Interviewer: The target is phosphoribosylaminoimidazole-succinocarboxamide synthase from Campylobacter concisus.

Target sequence: MQKRELIYEGKGKKMYATDDPNLLVAEFKDDLTAFDAQKRGNEAGKGALNNKISTQLFKLLESKGIVTDLVETISDTEQVVKKCEIIPLEVVVRNIATGSLSKRLGIKEGTVLPFTLVEFYYKNDDLHDPLVTDEHCIIMGLVKSEKDLQTLRHTAREINSILFKFFAERNLKLVDFKVEFGIDKDGNIILADEISPDSCRFWDATTNEKLDKDRFRQDLGSVKVAYEEVLRRILS

Starting minibinder sequence: GGLSPEENEAKMKQFNKAFMIFFMRQLKSFMDALKDFMEALASGKLSDEELMEKLKYAIMLFSDLIISYGMYLPNKPLAQQ

Designer: All structures and binding effects here are computed predictions, not measurements.

Interviewer: Briefly, what do the binder mutations M60T and D64F do to binding?

Designer: They are predicted to impair it severely. In the parent sequence, meaning the best design so far, M60 rests against target Q150, T151 and H154, while D64 forms a salt bridge with target R157. Shortening the methionine and replacing the acid with a bulky ring could disrupt both, but the variant cannot be placed reliably, so its contacts are unknown. The parent sequence stays.

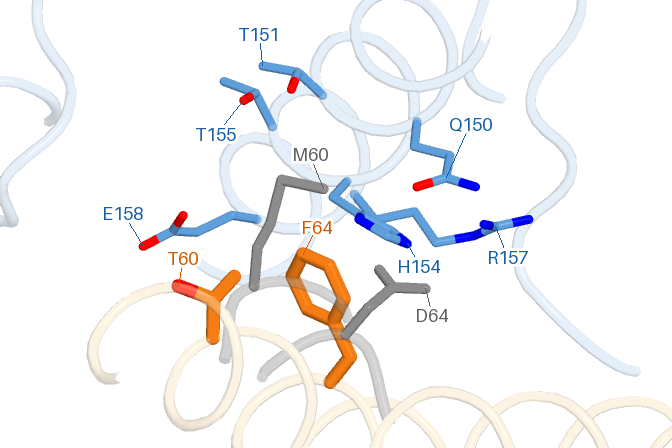
M60T and D64F near target Q150, T151, H154 and R157, with old side chains gray, new ones orange and target residues blue. Only one of the repeated predictions is pictured each time, with dashes for its possible hydrogen bonds; the text goes by what most predictions agree on, which may be fewer bonds.

Interviewer: Do Y57Q and S63H reduce the binder's affinity?

Designer: No, predicted affinity stays about the same. Q57 keeps the tyrosine's contact with target K147 and hydrogen-bonds to Q150. H63 lies against target H154 and E158, whereas serine only grazes H154. These gains may offset losing the aromatic ring, but neither mutation is kept.

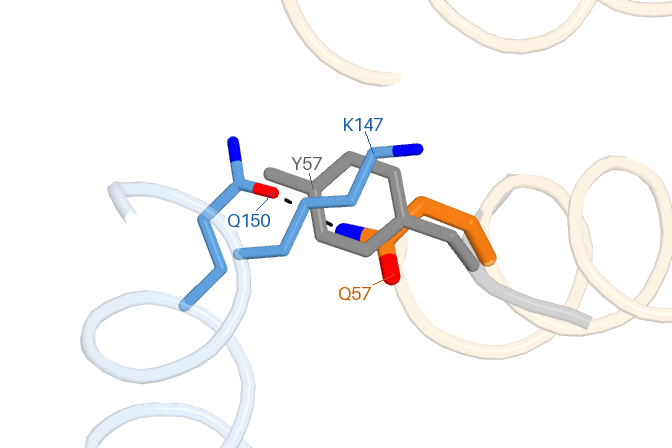
Y57Q beside target K147 and Q150.

Interviewer: Does a variant with S63E, D64E and P74A bind less or more avidly than the parent sequence?

Designer: More avidly, by prediction, and it becomes the parent sequence. The longer E64 keeps the salt bridge to target R157, lies against it and H154, and hydrogen-bonds to the histidine. E63 still only grazes H154, while A74 begins to brush target F164. Replacing proline may also steady the binder's second helix, though this trial cannot separate the three effects.

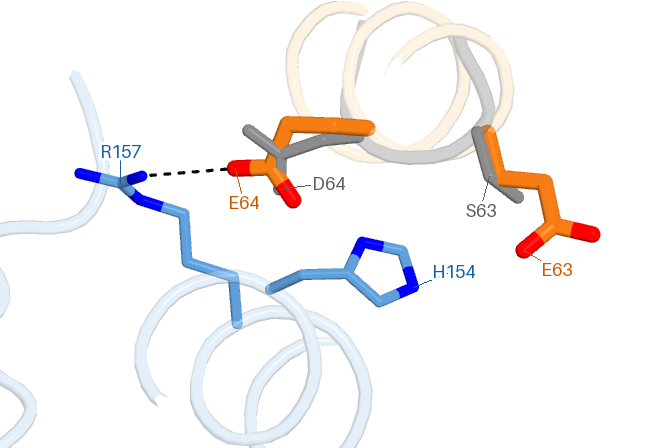
S63E and D64E beside target H154 and R157.

Interviewer: How would E63D and E64D change engagement with the target?

Designer: They slightly strengthen modelled engagement, and both carry forward. D63 settles against target H154, though near the like charge of E158. D64 gives up the glutamate's packing but retains its hydrogen bond and salt bridge. Shorter acids appear able to reach this patch, but the contacts don't clearly explain the small gain.

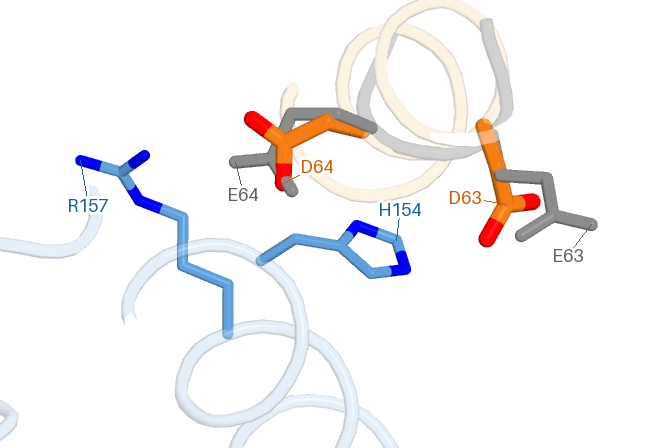
E63D and E64D beside target H154 and R157.

Interviewer: What do you predict for complex formation with A18M, M60N and S68D?

Designer: It is predicted to be disfavored, so the parent sequence stands. M18 touches target P114 just as alanine does. N60 hydrogen-bonds to target H154 but loses the methionine's contacts with Q150 and T151. D68 gains a salt bridge to target R157, while binder F22 loses contact with that arginine. The new polar bonds may not repay the lost packing.

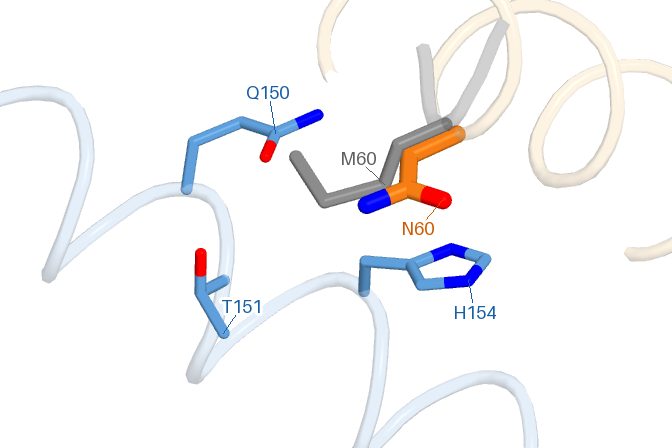
M60N beside target Q150, T151 and H154.

Interviewer: Would you classify D64E with N75K as affinity-enhancing, affinity-reducing or neutral?

Designer: About neutral in the predictions, and it is not kept. Like asparagine, K75 touches target V112, but it also hydrogen-bonds to N95 and the backbone of L113 and F115. E64 adds packing on target H154. Meanwhile binder F19, Y57 and I67 lose contact with target P114, Q150 and R157 respectively, which may cancel the gains.

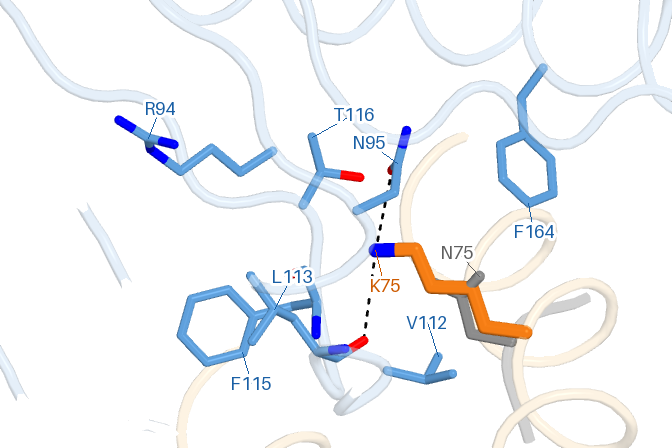
N75K among target N95, V112, L113 and F115.

Interviewer: In brief, F22M with L78I, and binding?

Designer: Predicted binding is impaired, so both are dropped. Binder F22 spans target F115 and R157, whereas M22 reaches only F115, and binder D64 loses its salt bridge to R157. I78 touches target V112 as leucine does. The ring may help position the arginine, or the branching of isoleucine may fit less well; this trial cannot say which.

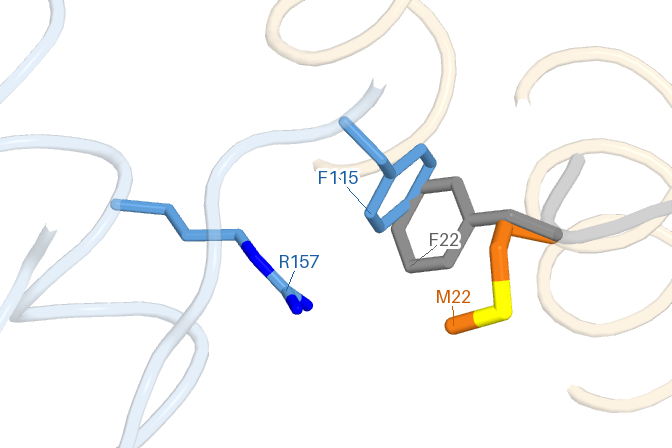
F22M beside target F115 and R157.

Interviewer: Does pairing D64E with N75L lower affinity?

Designer: No, computed affinity is essentially unchanged, and the parent sequence stays. L75 extends beyond target V112 to F115 and F164, a nonpolar patch chemically suited to leucine. E64 keeps its polar bonds and adds packing on target H154. Binder F19 and Y57 lose contact with target P114 and Q150, however, perhaps balancing those additions.

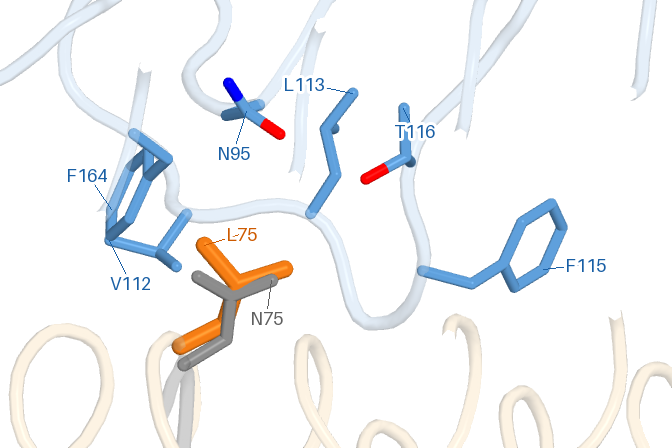
N75L among target V112, F115 and F164.

Interviewer: Is binding less or more avid with Y57W and D63S?

Designer: About equally avid, as modelled, so neither is retained. W57 meets the same target residues as tyrosine, K147 and Q150, so the larger ring finds no new partner. S63 removes a negative charge near target E158 but gives up most of the contact with H154, possibly an even trade.

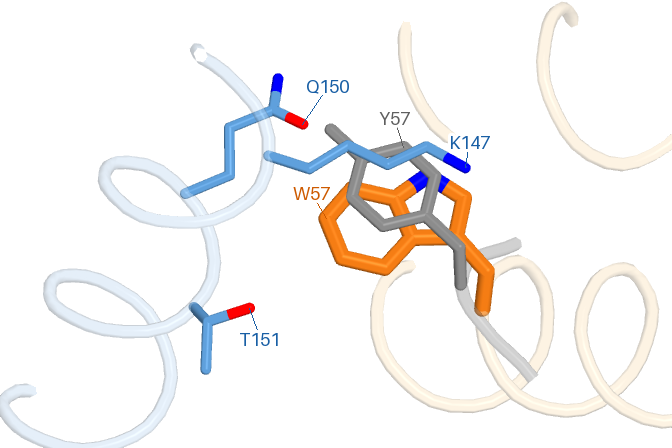
Y57W beside target K147, Q150 and T151.

Interviewer: How would N75V and A79I affect engagement?

Designer: They leave predicted engagement about where it is, and are set aside. V75 adds target F164 to the existing V112 contact, while I79, like alanine, touches only V112. Elsewhere, binder D64 loses its salt bridge and F19 leaves target P114. The added nonpolar bulk brings no apparent net benefit.

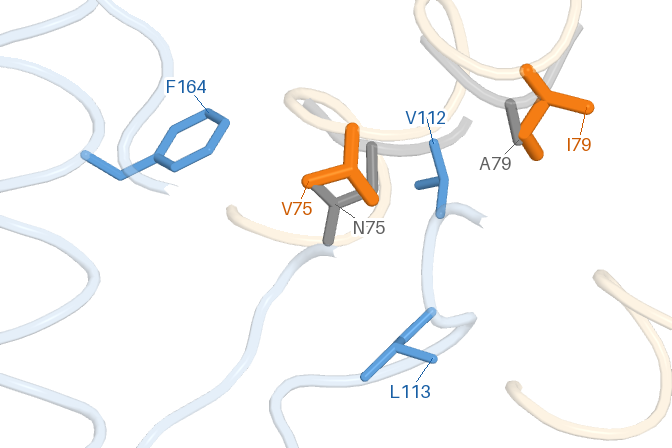
N75V and A79I near target V112, L113 and F164.

Interviewer: Predict the effect of N16D, D63E and N75L on complex formation.

Designer: It is predicted to be favored, and this becomes the parent sequence. L75 reaches target F115 and F164 as well as V112, while binder A74 and L78 gain contact with target F164 and K173. E63 stays against target H154 without the close approach to E158. Position 16 has no lasting target contact before or after, and D64 loses its salt bridge. Broader packing and less repulsion may work together, but N75L is neutral alongside D64E, so it cannot take sole credit.

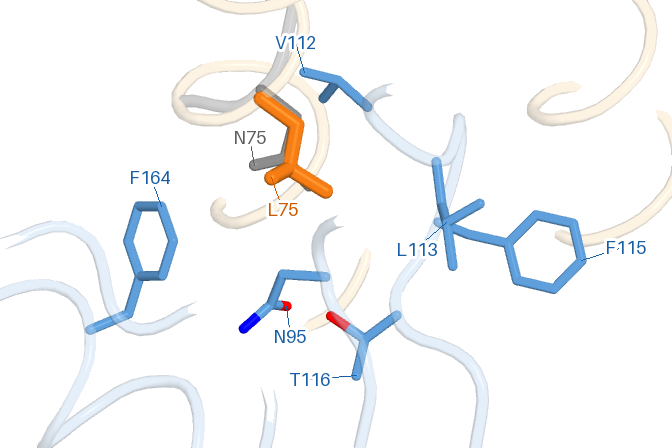
N75L with target N95, V112, F115 and F164.

Interviewer: How do you classify the affinity effect of K35Q, D64E and L78I?

Designer: Slightly affinity-reducing, by prediction, so none is kept. Position 35 stays off the interface. E64 restores the salt bridge to target R157 but loses the hydrogen bond to H154, and binder E63 loses its packing there. I78 keeps target V112 and exchanges K173 for F164. Regaining the salt bridge seems insufficient to improve this variant.

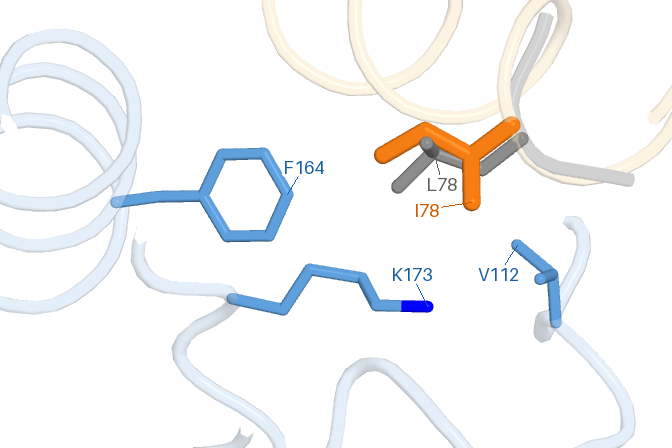
L78I near target V112, F164 and K173.

Interviewer: Briefly, what about F22M with I67L?

Designer: No appreciable effect on predicted binding, and the parent sequence holds. L67 preserves the isoleucine's contacts with target R157 and E158. M22 again keeps target F115 and loses R157, while binder E53 gains a salt bridge to target K147. The ring at 22 therefore looks dispensable in this setting.

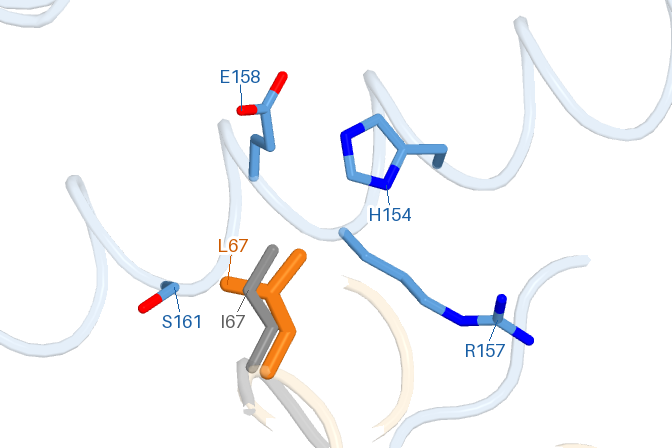
I67L beside target R157, E158 and S161.

Interviewer: Do I67N and L78W reduce affinity?

Designer: Yes, they reduce predicted affinity and are dropped. I67 lies against target R157 and E158, whereas polar N67 only skims E158 and S161. W78 adds target I96 and F164 to the leucine's partners, but binder M71 and L75 lose target S161 and F115. Either lost packing at 67 or crowding by tryptophan could be responsible.

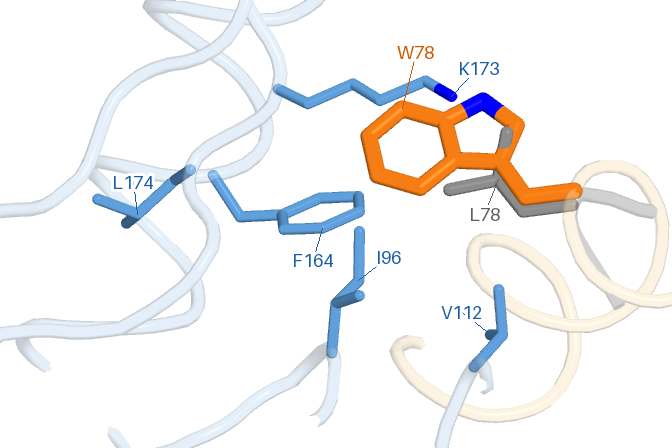
L78W among target I96, V112, F164 and K173.

Interviewer: Does the variant with F22R and I67H bind less or more avidly?

Designer: About equally avidly in the model, so it is not adopted. R22 retains target F115 and hydrogen-bonds to the T116 backbone, but puts positive charge near R157. H67 keeps target E158 and trades R157 for S161, with a hydrogen bond. Binder D64 regains its salt bridge. Polar residues may be tolerable here when they find partners.

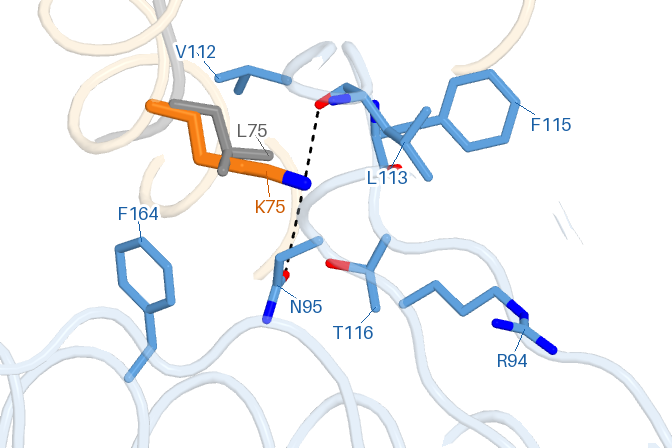
L75K among target N95, V112, L113 and F115.

Interviewer: And how would K35Q, F37Y and L75K, the trial just before that pair, change engagement?

Designer: Expected engagement is about unchanged, and the parent sequence remains. Positions 35 and 37 make no stable target contact. K75 still lies against target V112 and F164, exchanging the leucine's packing on F115 for hydrogen bonds to N95 and the L113 and F115 backbone. Lysine's long hydrocarbon stem may partly stand in for leucine.

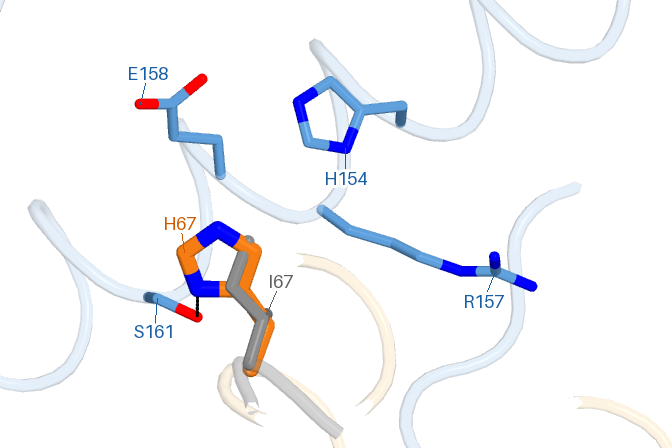
I67H beside target R157, E158 and S161.

Interviewer: What is the outlook for complex formation with F22M, M60S and E63A?

Designer: It is predicted to be largely unaffected, and none carries forward. S60 loses target T151 but keeps H154 and hydrogen-bonds to Q150. A63 scarcely reaches H154, and M22 loses target R157. Binder F19 and Q26 now meet target F115, and binder E53 pairs with target K147, which may compensate for the smaller side chains.

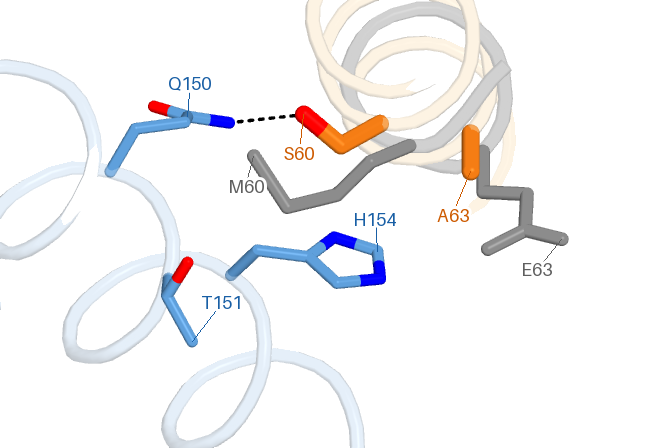
M60S and E63A near target Q150, T151 and H154.

Interviewer: Is F22W with M71V affinity-enhancing, affinity-reducing or neutral?

Designer: Affinity-reducing, by prediction, so the parent sequence stays. W22 keeps the phenylalanine's contacts with target F115 and R157. V71 touches target S161 but, unlike methionine, misses F164, and binder L75 loses target F115. Valine's short reach is a plausible cause, though the tryptophan may contribute.

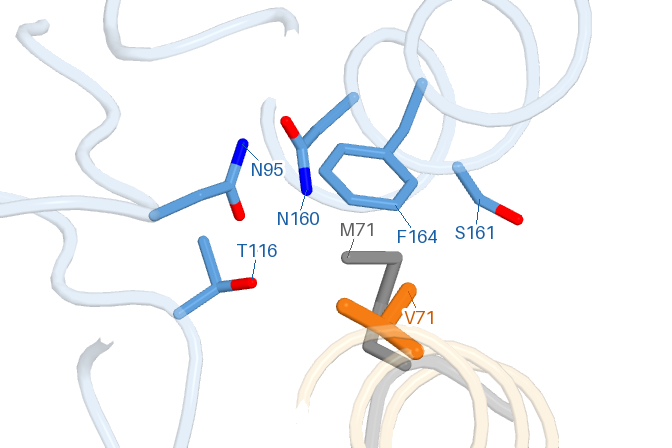
M71V near target N160, S161 and F164.

Interviewer: Which design ranks highest overall?

Designer: The one carrying N16D, S63E, P74A and N75L relative to the start. Its predicted binding is far better, and its interface is modelled with confidence.

Final sequence: GGLSPEENEAKMKQFDKAFMIFFMRQLKSFMDALKDFMEALASGKLSDEELMEKLKYAIMLFEDLIISYGMYLALKPLAQQ

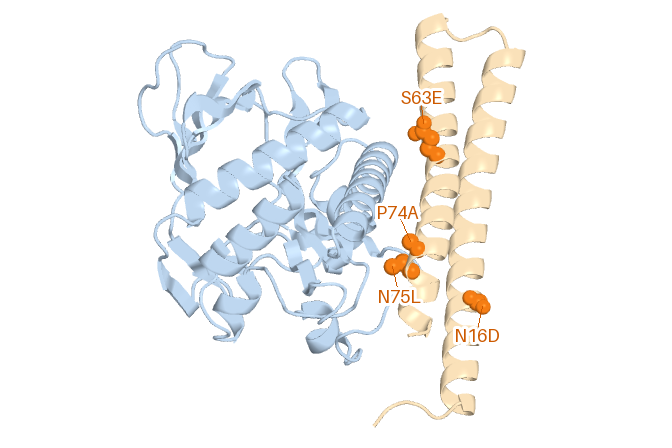
The whole final complex, with the target pale blue, the binder pale orange and side chains that differ from the start as orange spheres.

Interviewer: What does this target want from a binder?

Designer: The predictions favor broad nonpolar coverage. Binder F15, A18 and F22 cover the target loop from V112 to F115, while M71, A74, L75, L78 and A79 gather around target V112 and F164. Along the target helix, the favored design packs Y57, M60 and I67, with E63 and D64 at target H154. A salt bridge to target R157 appears optional, and binder positions 22, 57, 63 and 75 accept varied side chains.

Because mutations come in groups, the cautions are tentative. The predictions disfavor variants with threonine or asparagine at 60, phenylalanine at 64, asparagine at 67, valine at 71, or isoleucine or tryptophan at 78. They favor keeping an acid at 64, a long nonpolar side chain at 71 and leucine at 78.